User: My target is cobyrinic acid A,C-diamide synthase from Eubacteriales, possibly a single domain: MLFSPVQDAVLPENIGGLYLPGGYPELYAKTLSENKTMLASIRQAVQAGLPTAAECGGFLYLGRSLEDADGKVWPMADVLPGDGIRVGRLVRFGYAEMTAKADSMLFCAGETLPIHEFHHWDSTANGTAFTACKNEKMQWECGFANENFYAGFPHLYWAGTPLPGRFVRAAERYSKTKG

My starting minibinder has 72 residues: LEFFISFFIIIDKNLRRVIAVYEFPDGKVERIEFDNLTLEEIEKIFSEVAEAIQEIQLEEDEELLEEEEEEQ

How does it sit?

Advisor: Its first strand pairs with the target backbone at G16, G17 and Y19, and its long helix runs from target P164 and W158 toward F118 and H120. Every structure and outcome here is computed, and none is measured.

Each step edits the reference, the best design so far. Edited residues are the binder's, and the residues they touch are the target's.

User: Take F3→W and E60→M. Loop residue F3 rests on Y24, which helix residue E60 only grazes.

Advisor: The pair is predicted to be neutral. Both new side chains meet Y24, but binder F4 loses its backbone hydrogen bond to it, possibly cancelling any gain.

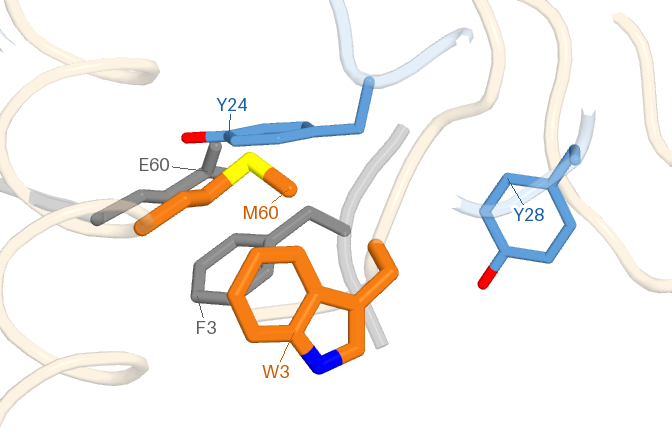
F3→W and E60→M near target Y24 and Y28, with old side chains gray, new ones orange and target residues blue. Only one of the repeated predictions is pictured each time, with dashes for its possible hydrogen bonds; some don't hold up in repeat predictions, and the text doesn't count them.

User: And Q57→L with L65→A, in the helix? Q57 hydrogen-bonds to the P21 and G23 backbone, and L65 touches F93 and F118.

Advisor: Predicted binding is about the same. L57 trades those bonds for packing on G22, and A65 keeps only F118, so the lost contacts look dispensable.

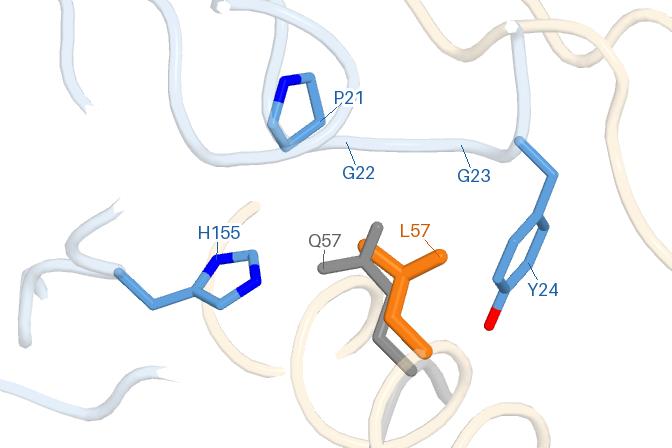
Q57→L with target P21, G22 and G23.

User: What about F4→W and S47→P? Loop residue F4 touches G23 and bonds to Y24's backbone; helix residue S47 touches P164.

Advisor: This is a far poorer predicted binder, with no reliable placement on the target. Proline lacks the amide hydrogen a helix needs, making it the likelier culprit.

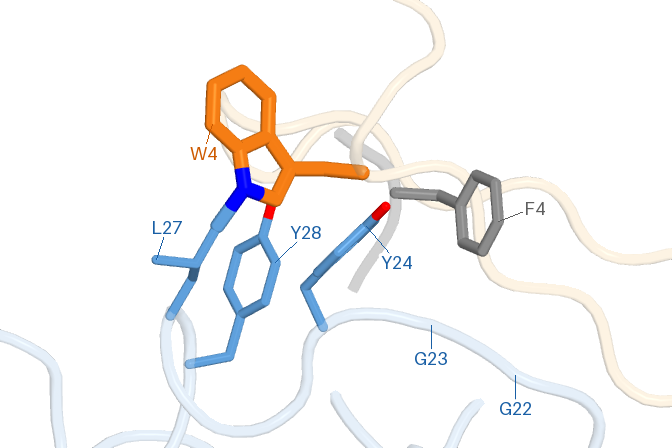
F4→W with target G23, Y24 and Y28.

User: Suppose F4→W comes instead with E51→K, where the helix touches A159.

Advisor: That is predicted to be neutral. W4 only brushes G23, Y24 and Y28, while K51 keeps A159. Tryptophan is tolerated here, which points to proline in the previous step.

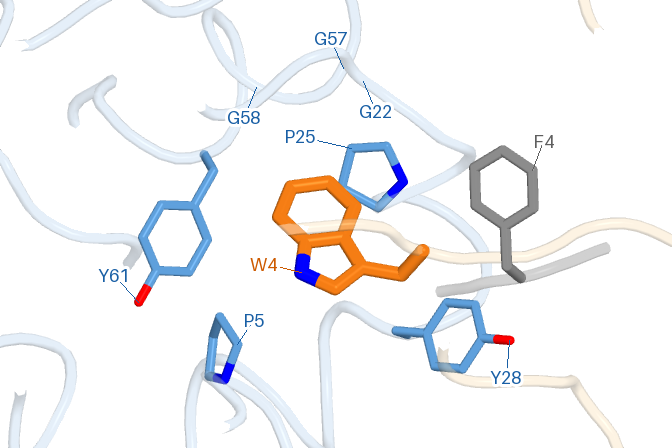
F4→W with target G22, P25 and Y28.

User: Next, E23→D and S47→E. E23, on the second strand, hydrogen-bonds to S4 and V6's backbone; S47 touches P164.

Advisor: The prediction hardly moves. D23 retains the S4 bond, and E47 reaches A159 and G160's backbone. Binder Q54 and Q57 each lose a hydrogen bond, perhaps offsetting that.

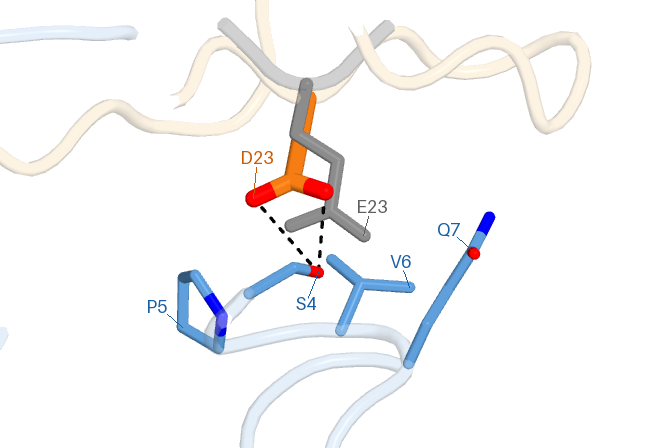
E23→D with target S4, P5 and V6.

User: How about F8→S and K13→L? F8, on the first strand, contacts P5, L18, L20 and I42. Loop residue K13 touches N14, I15, S175 and K178.

Advisor: Together they are predicted to stabilize the complex, and this becomes the reference. S8 touches target F3, while L13 turns to A171 and E172. Leucine may suit that helix surface, or removing the ring may ease crowding; the effects aren't separated.

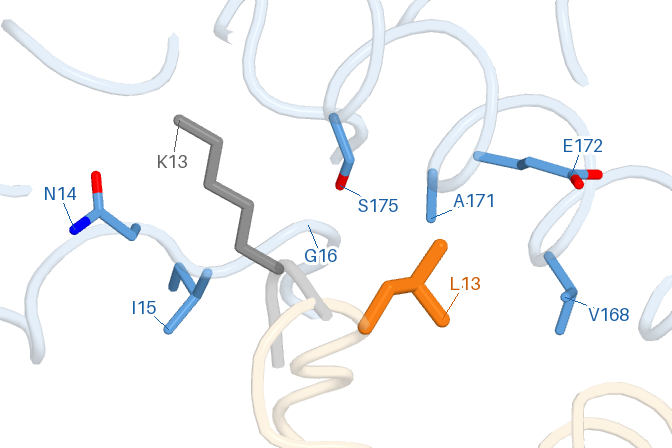
K13→L with target N14, A171 and E172.

User: Now S6→M, I11→L and E33→R. On the first strand, S6 skims P5, G22 and G23, and I11 pairs with G16 and G17 and touches F167. E33, on the third, has no lasting contact.

Advisor: The set is predicted to be beneficial, and all three carry forward. M6 reaches L20, P25, L32 and Y61, L11 adds V168, and binder F7 gains a backbone bond to G22. R33 still has no steady partner. Filling hydrophobic space plausibly helps, though no edit is isolated.

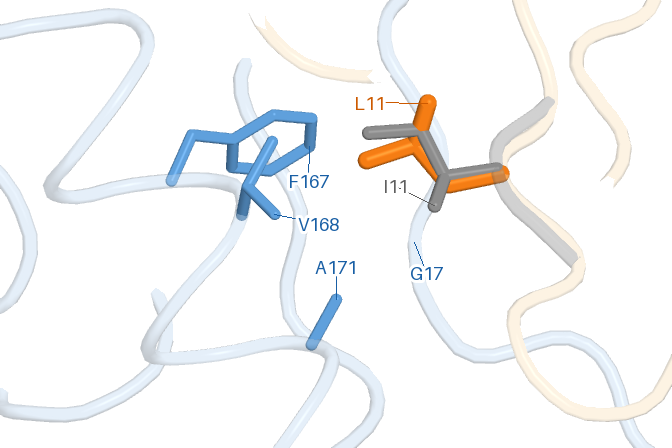
I11→L with target G17, F167 and V168.

User: What of E43→F and A50→G, in the helix? E43 lies against P164 and G165, A50 against Y19 and W158.

Advisor: They are predicted to destabilize the complex greatly. F43 adds V168, but G50 leaves W158 and scarcely reaches Y19. Glycine may open a gap and loosen the helix, though the new ring could also contribute.

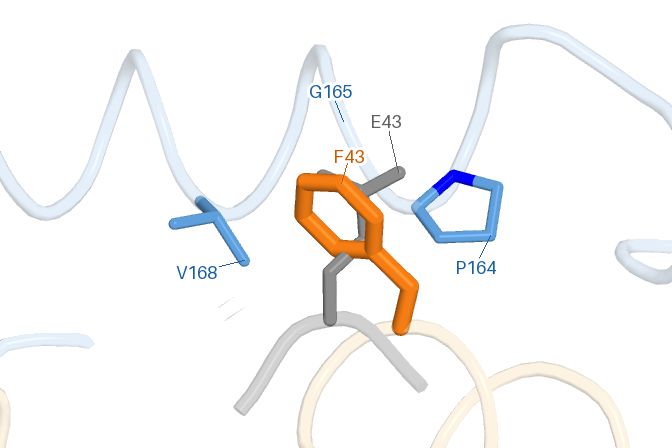
E43→F with target P164, G165 and V168.

User: Consider S47→Y, I53→L and E68→K, all helical. S47 touches P164 and bonds to A159's backbone, I53 touches P21, and E68 hydrogen-bonds to H120.

Advisor: The result is a poorer predicted binder. All three stay near their partners, but the hydrogen bonds at 47 and 68 disappear, as does binder F4's to target Y24. Those losses may add up.

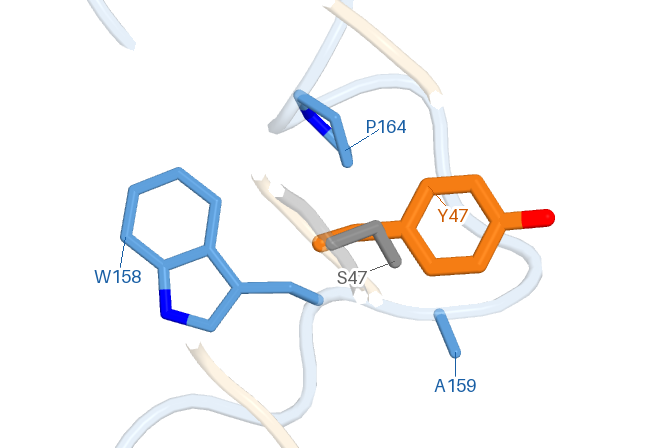
S47→Y with target W158, A159 and P164.

User: And I9→G with F46→R? I9 pairs with and rests on Y19. F46, in the helix, contacts Y19, W158, P164 and F167.

Advisor: These are predicted to be severely deleterious, leaving no dependable binding mode. Glycine strips packing from the paired strand, and arginine brings charge to an aromatic patch. Either could be responsible.

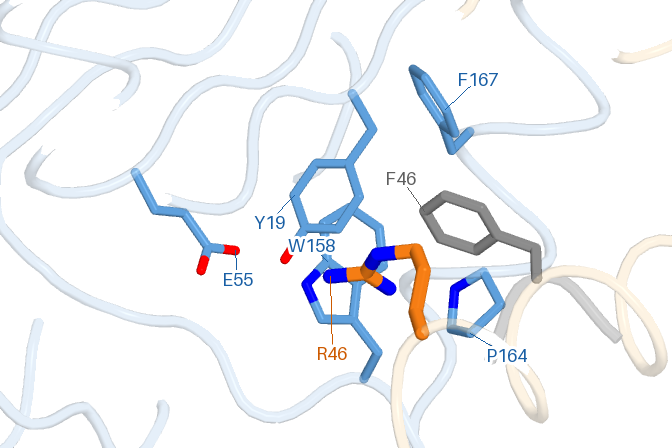
F46→R, laid onto the earlier design's pose, with target Y19, W158 and F167.

User: Then I5→Y, L39→M and E43→K? I5, on the first strand, touches V6, Y28 and L32 and pairs with Y24. In the helix, L39 grazes V168 and E172, and E43 touches P164 and G165.

Advisor: The trio is predicted to destabilize the complex. M39 meets E172 and K43 adds V168, but Y5 loses L32 and binder M6 loses target L20. Tyrosine may be too bulky there, although the charge reversal could matter too.

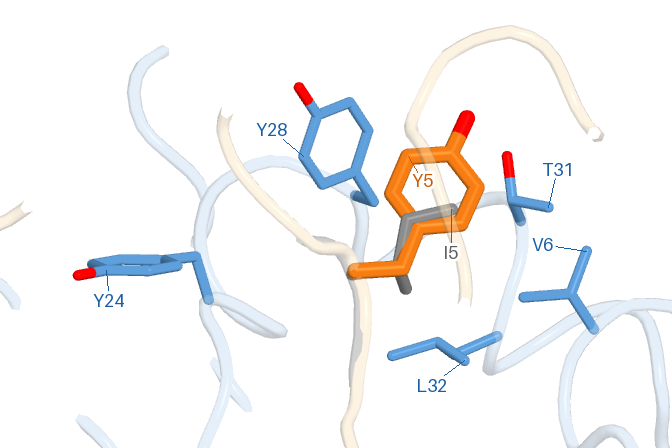
I5→Y with target V6, Y28 and L32.

User: What about I10→V and R31→N? I10, on the first strand, touches F3, P12 and I15. R31, on the third, touches L2, bonds to F3's backbone and forms a salt bridge with D8.

Advisor: The predicted effect is neutral. V10 gives up P12 and N31 the salt bridge, so neither contact seems essential.

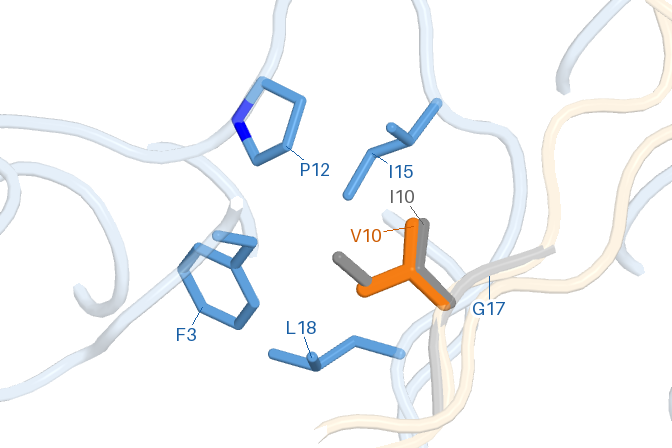
I10→V with target F3, P12 and I15.

User: Try F3→L and S47→L. F3 rests on Y24 and makes a backbone bond to Y28; S47 touches P164 and bonds to A159.

Advisor: This is a better predicted binder and the new reference. L3 keeps both partners, L47 settles against W158 and A159, and binder L39 gains target V168 and E172. Leucine favors helices and may suit the W158 surface, but the two edits share the credit.

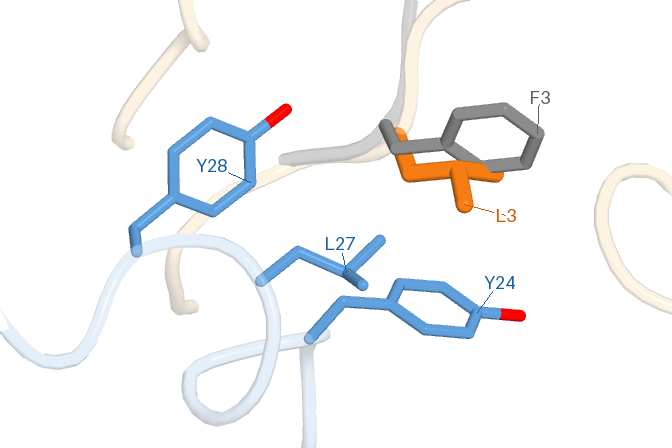
F3→L with target Y24, L27 and Y28.

User: Next, I5→L, I9→V and N14→E. I5 touches V6, Y28 and L32, I9 pairs with Y19, and the binder's loop N14 bonds to the backbone of target N14.

Advisor: Little changes in the prediction. E14 loses its bond, while L5 and V9 preserve their contacts, suggesting that similar aliphatic side chains can substitute.

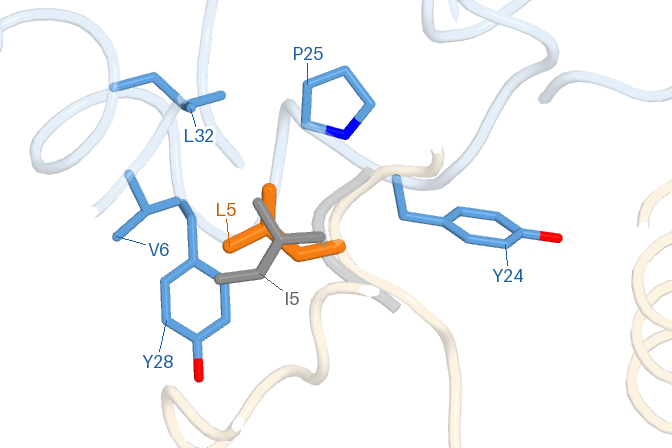
I5→L with target V6, Y28 and L32.

User: And I5→V, with V29→F and R31→E on the third strand? I5 sits as before, V29 touches S4 and Q7, and R31 contacts L2, F3 and D8.

Advisor: These are predicted to be neutral. V5 drops V6 but holds Y28 and L32, F29 keeps its partners, and E31 retains only L2. Position 31 apparently tolerates even reversed charge.

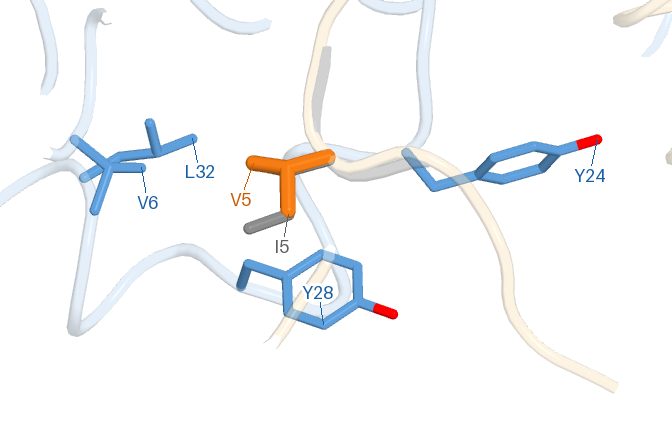
I5→V with target V6, Y28 and L32.

User: What of F4→L and R31→K? F4 now only bonds to Y24's backbone, and R31 bridges to D8.

Advisor: Predicted binding stays level. Both interactions survive, presumably because one uses the main chain and lysine supplies the charge for the other.

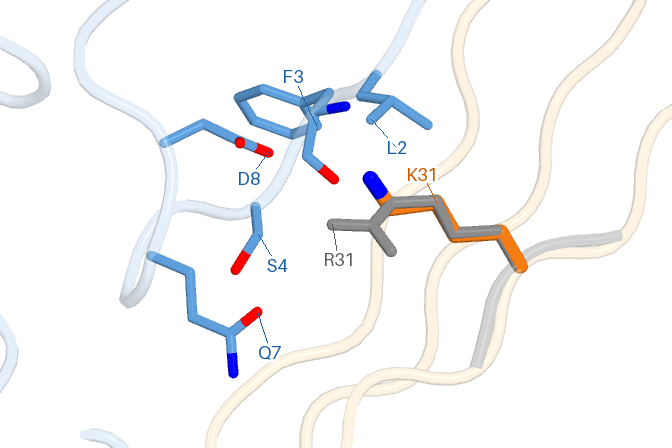
R31→K with target L2, F3 and D8.

User: How about L3→V, G27→L and D61→N? L3 touches Y24 and bonds to Y28. G27, on the third strand, makes a backbone bond to Q7. Helix residue D61 hydrogen-bonds to Y24 and touches F118.

Advisor: They are predicted to be neutral. V3 loses the Y28 bond, but L27 and N61 keep their contacts, so the Y24 bond seems not to need a charge.

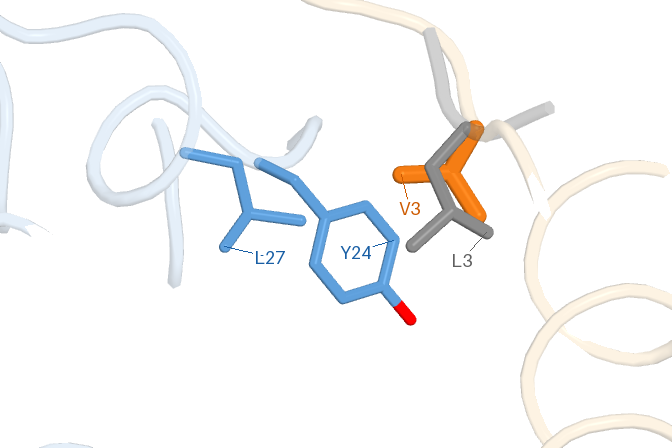
L3→V with target Y24 and L27.

User: And L13→R with E23→K? L13 touches A171; E23 hydrogen-bonds to S4 and lies against P5 and V6.

Advisor: The pair is predicted to be deleterious. R13 swings toward N14, Y174, S175 and K178, much like the original lysine, and K23 loses steady contact. Leaving A171, losing the S4 bond, or both may explain it.

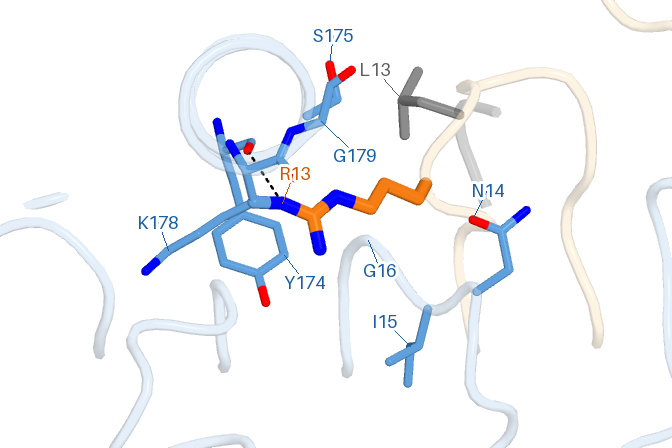
L13→R with target N14, Y174, S175 and K178.

User: Which design is best overall, and what does this target want?

Advisor: The best carries F3→L, S6→M, F8→S, I11→L, K13→L, E33→R and S47→L: LELFIMFSIILDLNLRRVIAVYEFPDGKVERIRFDNLTLEEIEKIFLEVAEAIQEIQLEEDEELLEEEEEEQ

It is a far better predicted binder than the start, with a confidently modelled interface.

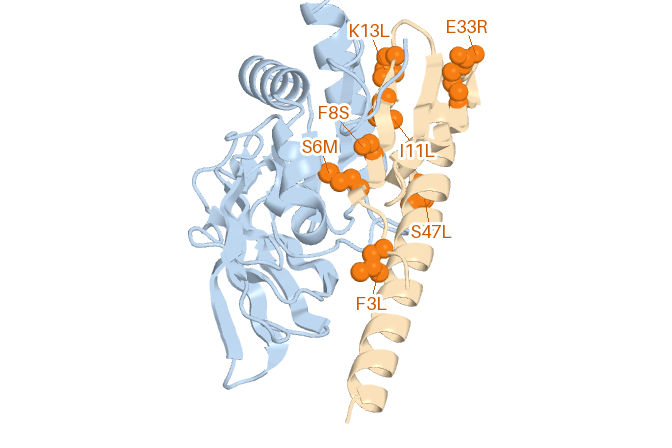
The whole final complex, target pale blue and binder pale orange, with side chains that differ from the start as orange spheres.

The predictions favor a binder strand whose backbone pairs with target G16, G17, Y19, G22 and Y24. Along it, they favor aliphatic side chains at binder 5, 9 and 11, serine at 8, and methionine at 6 reaching target L20, L32 and Y61. Nearby, they favor leucine at binder 13 against target A171, and an acidic residue at binder 23 bonding to target S4.

On the helix, they favor binder F46, L47 and A50 covering the target's Y19, W158, P164 and F167 patch. Binder positions 3, 4 and 31 accept varied side chains.

They disfavor proline at binder 47, glycine at 9 or 50, tyrosine at 5 or 47, replacing E43, and positive charge at 13, 23, 46 or 68. Each of these comes with other edits, so the individual blame remains an inference.